# Designing a nanobody against a DUF1653 domain-containing protein

The target, a DUF1653 domain-containing protein: MQQSLKPGIYQHYKGGKYQVHHIATHSETGELMVVYQTLYGNFDFWVRPLSMFCEHVTVDDVATPRFKYICEPDA

The starting nanobody, numbered sequentially along its chain: QVQLQESGGGLVQAGGSLRLSCAASGSTSSIDIMGWYRQAPGKEREQVAGIARRGTKMYADSVKGRFTISRDNDTVYLQMNSLKPEDTAVYYCAAEVFDYSRYGAQKLYWGQGTQVTVSS

Predicted complex (target, then binder):
Amino acid sequence: MQQSLKPGIYQHYKGGKYQVHHIATHSETGELMVVYQTLYGNFDFWVRPLSMFCEHVTVDDVATPRFKYICEPDA
Amino acid sequence: QVQLQESGGGLVQAGGSLRLSCAASGSTSSIDIMGWYRQAPGKEREQVAGIARRGTKMYADSVKGRFTISRDNDTVYLQMNSLKPEDTAVYYCAAEVFDYSRYGAQKLYWGQGTQVTVSS
């Protein structure tokens, strides 16, 4: 099941900010992976399955997006 | 550990310009993002603009093309052009420090806020 994701700046529900760059396909499994970069520390690139990136978590009994789009980058 | 001193707010007619500035002191090497948030009456505080340590700039959709963030060492500036009445808010300088080991848990340091009022 394919799902598009808007590139841009996202905030993790625990506070971290990340730039989402691309959706990549895992060459062995076919799974869609979000390629994102920390906007802190060493600005490392990370990957996470698209479904996990887009899921909701429960915070204080409220369904909350794990990552919420907040704005566009401008390099 | 981080102190922020801001200036530049005021009253301006629609279409006018203002430039906000914010000087950071203290543990400034730990700051990952500096920028500006704003809060209008009856609304939640929202990010207006930010600049990450490696230069990535970010803007709210409502100000993109009109506002420009820049940084000179530990001072950030927000050039606000083509101001509209809906830009009226208290603008807060913010310094964001993230804990890499805890999913990037965010700690925010705030300035005292400066009022920007745009008359029609």
């Amino acid at each position: 099941m394919q799902q598009s994701l808007k590139p841009g700046i996202y905030q993790h529900y625990k506070g971290g900010k990340y730039q989402v760059h691309h959706i990549a396909t895992h060459s062995e499994t076919g799974e869609l992976m979000v390629v994102y970069q920390t906007l802190y520390g060493n600005f490392d690139f990370w990957v996470r399955p698209l479904s996990m990136f887009c899921e909701h978590v429960t915070v204080d009994d409220v369904a909350t997006p794990r990552f919420k789009y907040i704005c566009e980058p401008d390099a | 550990q981080v102190q922020l001193q801001e200036s530049g707010g005021g009253l301006v007619q629609a279409g006018g310009s203002l430039r906000l500035s914010c000087a950071a002191s203290g543990s400034t090497s730990s700051i990952d993002i500096m920028g500006w948030y704003r809060q209008a009456p009856g609304k939640e505080r929202e990010q207006v603009a930010g600049i990450a340590r490696r230069g990535t700039k970010m803007y709210a959709d409502s100000v993109k093309g009109r506002f420009t963030i820049s940084r000179d060492n530990d001072t950030v500036y927000l050039q606000m052009n083509s101001l509209k009445p809906e830009d009226t808010a208290v603008y807060y300088c913010a310094a964001e420090v993230f804990d890499y080991s805890r999913y990037g848990a965010q700690k925010l340091y705030w300035g005292q806020g400066t009022q920007v009022t745009v008359s029609s």

All structures and binding effects here are computed rather than measured, and may be mistaken.

## CDR3 beside the target's Tyr40

Trial 1 is Tyr100Asp, in the binder's CDR3, where the tyrosine only grazes the target's Tyr40 and Gly41. For this variant, predicted affinity rises relative to the starting design, and it becomes the baseline. The aspartate finds no consistent partner on the target, so the contacts do not explain the gain.

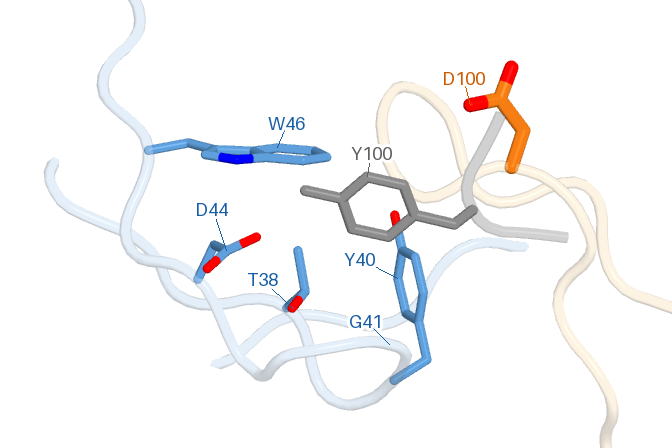
Tyr100Asp near the target's Tyr40 and Gly41, with the old side chain in gray, the new one in orange and target residues in blue. These views use one predicted model apiece and draw its polar contacts as dashes; the discussion ignores those that don't recur across predictions.

## CDR2 and the target's loops

Trial 2 makes Lys57Thr. The binder's lysine lies against the target's Asp74, and their backbones share a hydrogen bond. With this change, predicted affinity falls sharply, and the baseline stays. The variant cannot be placed reliably on the target. A short, branched threonine may disturb the backbone pairing, and it also removes a positive charge beside an acidic residue.

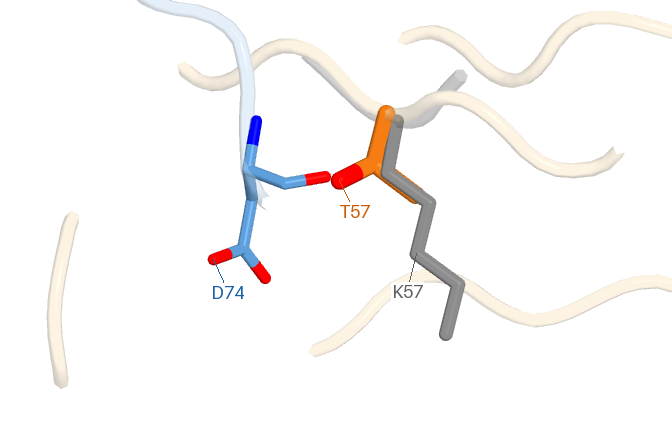
Lys57Thr beside the target's Asp74, with the variant laid onto the baseline's pose.

Trial 3, Ala52Leu, enlarges a CDR2 side chain that rests on the target's Phe43. The predicted effect on binding is unfavorable, so alanine stays. Leucine reaches the target's Leu39 instead of Phe43, while the binder's Arg53 loses Phe43 and its Thr56 loses Leu39. The longer side chain probably pushes its neighbors away from this hydrophobic patch.

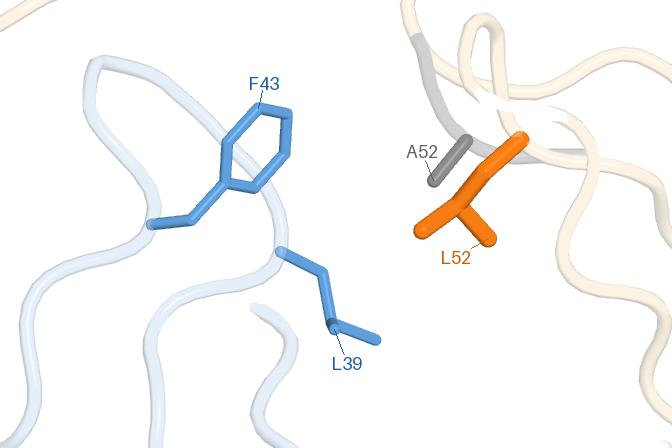
Ala52Leu with the target's Leu39 and Phe43.

Trial 4 is Arg54His, at another CDR2 residue lying against the target's Phe43. For this variant, predicted affinity stays level with the baseline, which keeps arginine. Histidine holds the Phe43 contact, although the binder's Thr56 slips off the target's Leu39. Either flat side-chain group seems able to cover the aromatic ring.

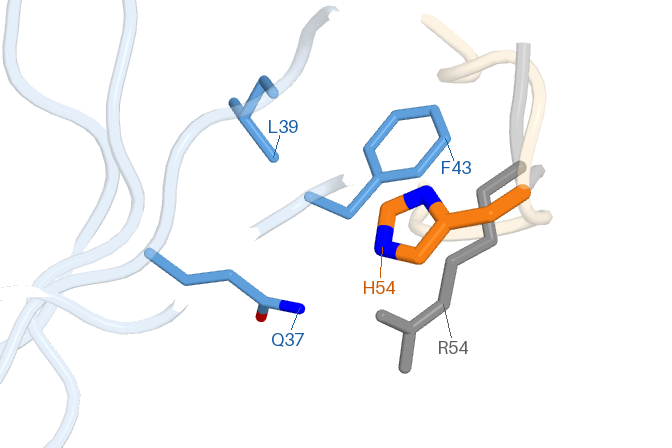
Arg54His with the target's Gln37, Leu39 and Phe43.

## CDR3 between the target's Tyr18 and Tyr40

Trial 5 returns to CDR3 with Tyr103Ser. In the baseline, this tyrosine hydrogen-bonds to the target's Tyr18 through its backbone. With serine in its place, predicted affinity holds steady, and the mutation is not kept. Serine preserves that bond, touches the target's His12 and Lys14, and pairs backbone to backbone with Gly16. The aromatic ring appears dispensable, perhaps because the main chain does much of the work.

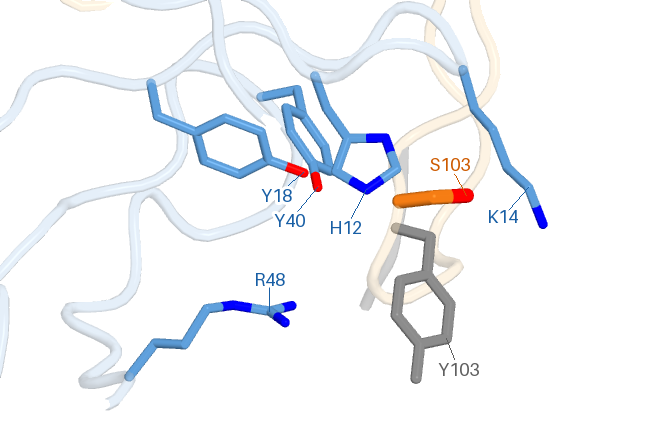
Tyr103Ser among the target's His12, Lys14 and Tyr18.

Trial 6, Asp100Glu, lengthens the binder's aspartate, which has no stable target contact. Essentially no effect on binding is predicted, and aspartate remains. Glutamate does reach the target's Tyr40 and Gly41, but an added contact need not be a useful one: this one may be too peripheral to matter.

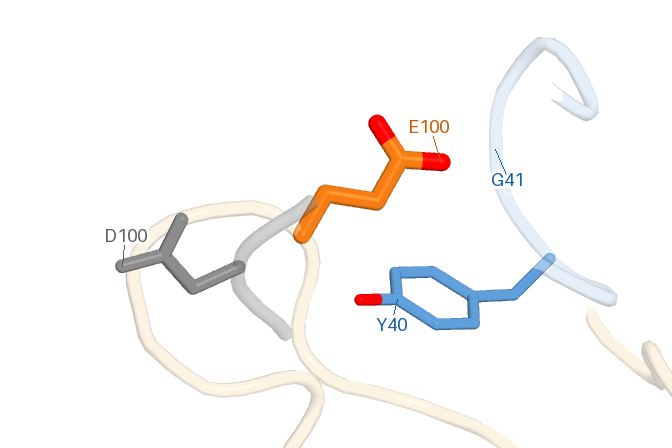
Asp100Glu beside the target's Tyr40 and Gly41.

## CDR2 at the Leu39 and Phe43 patch

Trial 7 reverses a charge with Arg53Glu. The binder's arginine hydrogen-bonds to the backbone of the target's Gly41 and leans on Phe43. For this variant, predicted affinity falls far below the baseline, and arginine stays. No dependable bound arrangement emerges. Glutamate is shorter and cannot donate a hydrogen bond to a backbone carbonyl, so it plausibly fails at both of arginine's jobs.

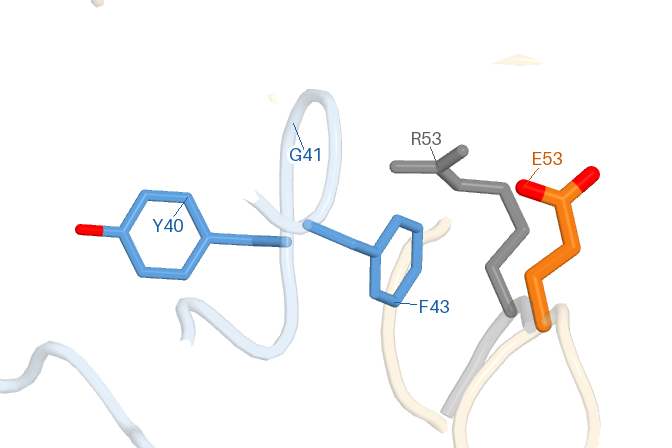
Arg53Glu near the target's Tyr40, Gly41 and Phe43, with the variant laid onto the baseline's pose.

Trial 8 revisits the binder's alanine on the target's Phe43, this time with Ala52Val. Modified in this way, the binder gains predicted affinity and becomes the new baseline. Valine touches both Leu39 and Phe43, and the binder's Arg54 gains hydrogen bonds to the target's Gln19 and Gln37. The binder's Thr56 leaves Leu39, but its Asp61 also moves away from the target's like-charged Glu72. Valine seems to fill space that alanine leaves empty without the crowding suspected for leucine.

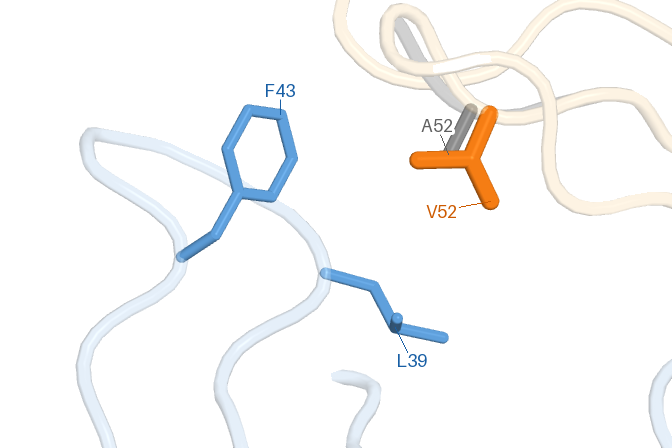
Ala52Val with the target's Leu39 and Phe43.

Trial 9, Val52Tyr, replaces that valine, seated against the target's Leu39 and Phe43, with an aromatic ring. The predicted effect is strongly unfavorable, and valine stays. The modelled complex has no trustworthy pose. Together, the four residues tried here suggest a space of limited size: alanine underfills it, valine fits, leucine strains it and tyrosine is much too large.

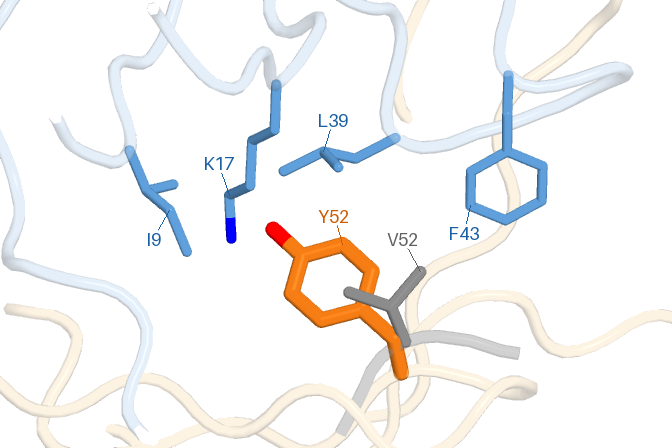
Val52Tyr near the target's Lys17, Leu39 and Phe43.

## CDR3 along the target's Lys14 to Tyr18

Trial 10 combines two mutations, Phe98Tyr/Tyr103Glu. The binder's Phe98 lies across the target's Gly15, Gly16, Lys17 and Tyr40. In this baseline, its Tyr103 touches His12 and Lys14 and makes backbone hydrogen bonds to Gly16 and Tyr18. For the double variant, predicted affinity rises, and both mutations are carried forward. Tyr98 stays against Gly16 and Tyr40. Glu103 loses the Gly16 bond but keeps the other contacts and adds a salt bridge to Lys14. That charge pairing is a plausible contributor, but neither mutation is tested alone, so neither can take the credit.

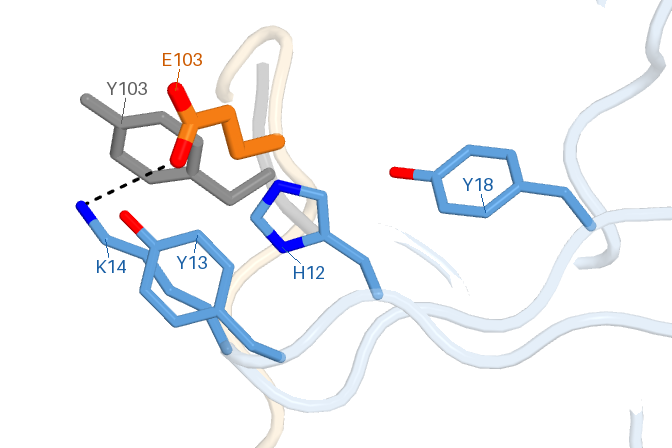
Tyr103Glu with the target's His12, Lys14 and Tyr18.

Trial 11 is Gln106Ile. The binder's glutamine rests on the target's Gly15 and shares a backbone hydrogen bond with Lys14. With isoleucine, predicted affinity rises, giving a new baseline. The Gly15 contact remains and the Lys14 bond goes. Elsewhere, the binder's Tyr98 gains a hydrogen bond to the backbone of the target's Lys17, Met58 meets Lys17, and Ile33 moves from Lys17 to Leu39. The binder's Asp32 and Gln47 lose their hydrogen bonds to Gly41 and Lys17, respectively. A nonpolar side chain may suit the flat surface a glycine offers, though the gain could also come from this wider resettling.

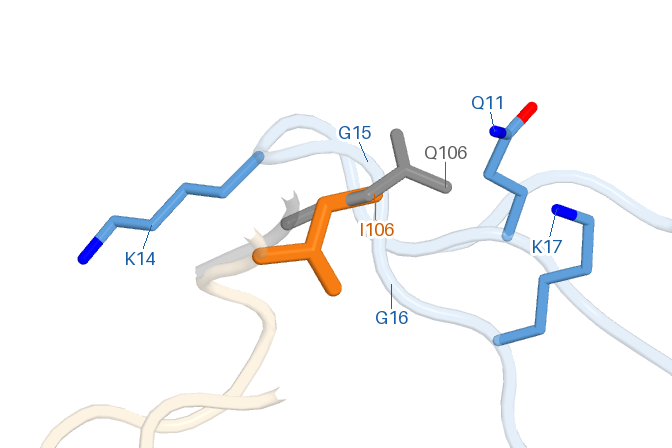
Gln106Ile near the target's Lys14, Gly15 and Gly16.

Trial 12, Ala105Val, changes the neighboring binder residue, which just brushes the target's Lys14. No real effect on binding is predicted, and alanine is retained. Valine sits more fully against Lys14, and the binder's Arg102 is no longer close to that like charge. Both changes sound helpful, but beside a flexible loop lysine they may be worth little.

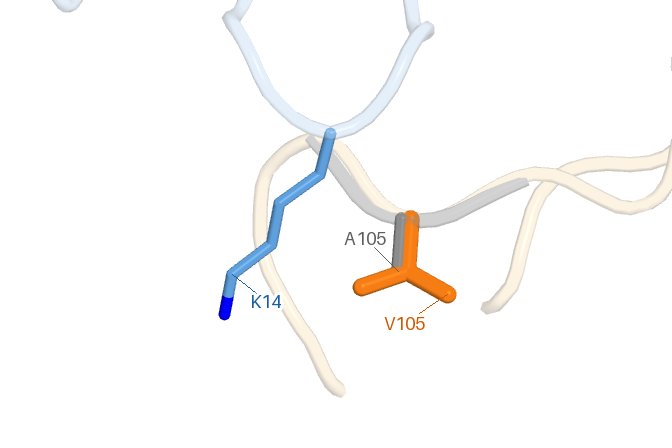
Ala105Val beside the target's Lys14.

Trial 13 reverses the first mutation with Asp100Tyr. By now, the binder's aspartate touches the target's Tyr40. For this variant, predicted affinity stays level, and the baseline keeps aspartate. Tyrosine also touches Tyr40, and the binder's Arg102 again moves away from the target's Lys14. The earlier advantage of aspartate seems to depend on the rest of the design.

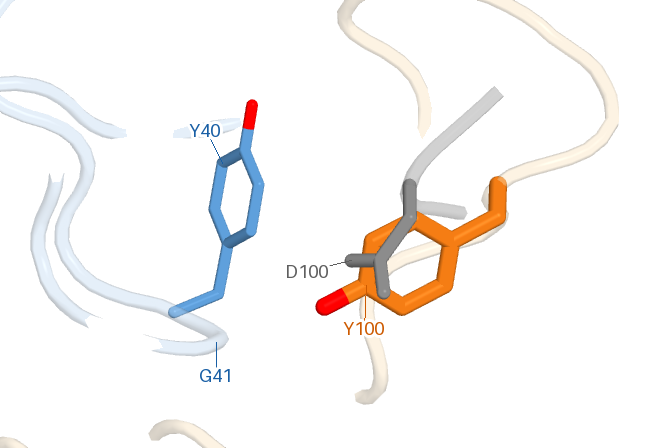
Asp100Tyr beside the target's Tyr40 and Gly41.

## Glycines in CDR2 and CDR3

Trial 14 makes Gly55Lys in CDR2, where the glycine has only a glancing contact with the target's Asp74. With this change, predicted affinity falls steeply, and glycine stays. Lysine merely skims Asp74 and Ala75, forming no salt bridge, and the binder's Asp100 loses the target's Tyr40. These contacts hardly account for so large a drop. The loop may need a backbone shape that glycine adopts easily and lysine does not.

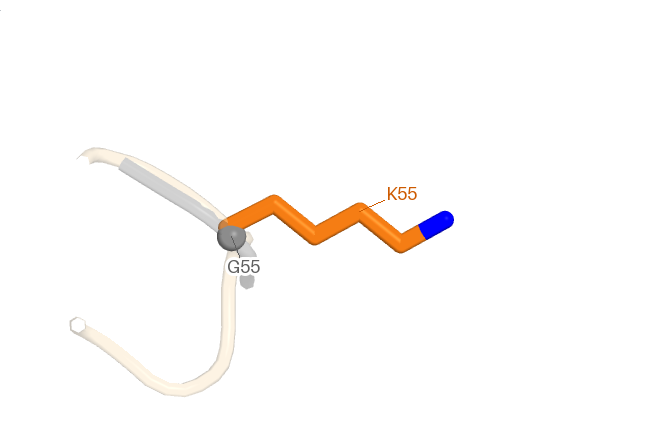
Close-up of the binder's Gly55Lys mutation.

Trial 15 is Gly104Thr in CDR3. This glycine's backbone hydrogen-bonds to the target's Gly16 and Tyr18. The predicted effect on binding is unfavorable, so the baseline stands. Threonine holds no lasting target contact, and the binder's Ile33 and Asp100 lose the target's Leu39 and Tyr40, respectively. A branched side chain probably keeps the backbone from approaching the target's strand closely enough to pair.

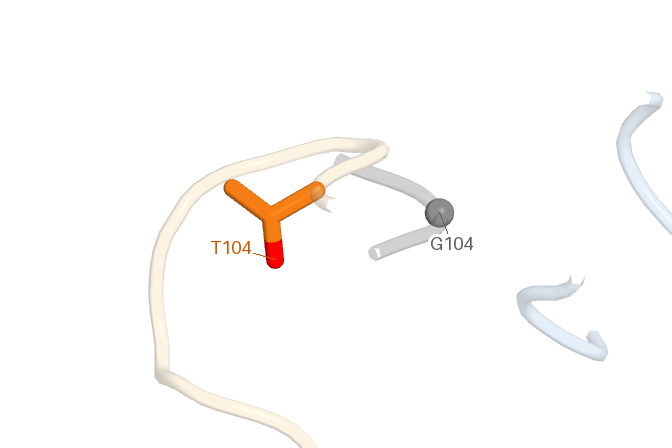
Gly104Thr, with the baseline binder laid onto the variant's pose.

## CDR1 and CDR3 around the target's Lys17

Trial 16, Ile33Leu, alters a CDR1 residue that sits against the target's Leu39. For this variant, predicted affinity falls relative to the baseline, and isoleucine stays. Leucine leaves Leu39 and only grazes the target's Lys17. The binder's framework residue Tyr37 loses its hydrogen bond to Lys17, although Glu103 gains contact with the target's His12. Isoleucine and leucine are the same size, so the position of the branch likely matters here.

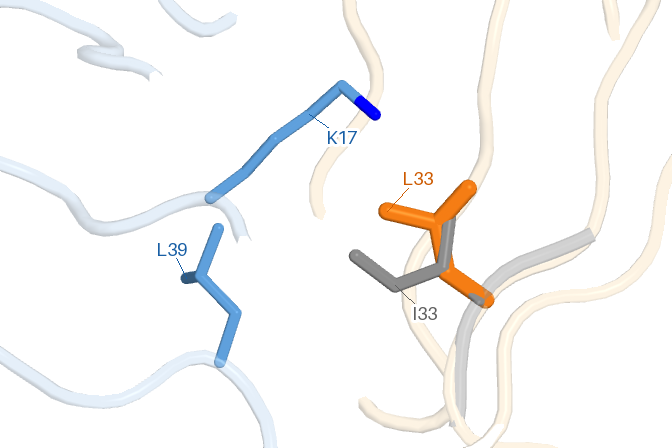
Ile33Leu with the target's Lys17 and Leu39.

Trial 17 is Tyr98Lys. The binder's tyrosine covers the target's Gly16 and Tyr40 and hydrogen-bonds to the backbone of Lys17. With lysine there, predicted affinity falls, and tyrosine is kept. Only the Tyr40 contact survives at this position. The binder's Tyr37 loses its bond to Lys17, Ile33 shifts from Leu39 to Lys17, and Asp100 leaves Tyr40. Regained contacts, from the binder's Asp32 to Gly41 and Val52 to Phe43, do not make up for this. Lysine lacks the broad ring of phenylalanine or tyrosine, and its charge may be unwelcome near the target's Lys17.

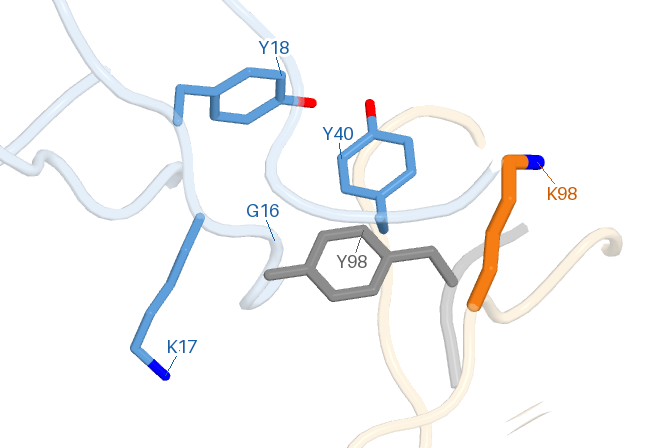
Tyr98Lys with the target's Gly16, Lys17 and Tyr40.

## What this target wants from a binder

The best design comes from trial 11 and carries Ala52Val/Phe98Tyr/Tyr100Asp/Tyr103Glu/Gln106Ile. It is predicted to bind far better than the starting nanobody, with a confidently modelled interface.

Its sequence: QVQLQESGGGLVQAGGSLRLSCAASGSTSSIDIMGWYRQAPGKEREQVAGIVRRGTKMYADSVKGRFTISRDNDTVYLQMNSLKPEDTAVYYCAAEVYDDSREGAIKLYWGQGTQVTVSS

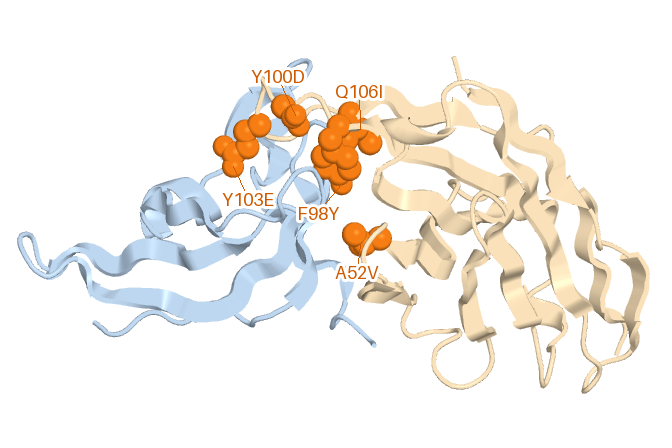
The final complex, with the target in pale blue, the binder in pale orange and side chains that differ from the start as orange spheres.

Along the target's Gly15 to Tyr18 strand, the predictions favor a close-fitting CDR3: glycine at binder position 104 for backbone pairing, an aromatic ring at 98 and isoleucine at 106. The target's Lys17 is held by the binder's Glu96 through a salt bridge and by Tyr37 through a hydrogen bond, though neither is mutated here. Position 103 accepts tyrosine, serine or glutamate. In the final model, Glu103 pairs with the target's Arg48 rather than Lys14 and meets Tyr36 and Trp46, so its exact partner is uncertain.

At the target's Leu39 and Phe43, the predictions favor compact, beta-branched hydrophobic side chains, namely the binder's Ile33 and Val52 against Leu39, with a flat group such as that of Arg54 over Phe43. They also favor keeping Arg53, although it has no clear contact in the final model, along with Gly55 and the Lys57 that pairs with the target's Asp74. Binder positions 100 and 105 appear tolerant in the final design.

The changes the predictions disfavor are side chains larger than valine at 52, an acid at 53, threonine at 57, leucine at 33, lysine at 98, and added bulk at the glycines at 55 and 104.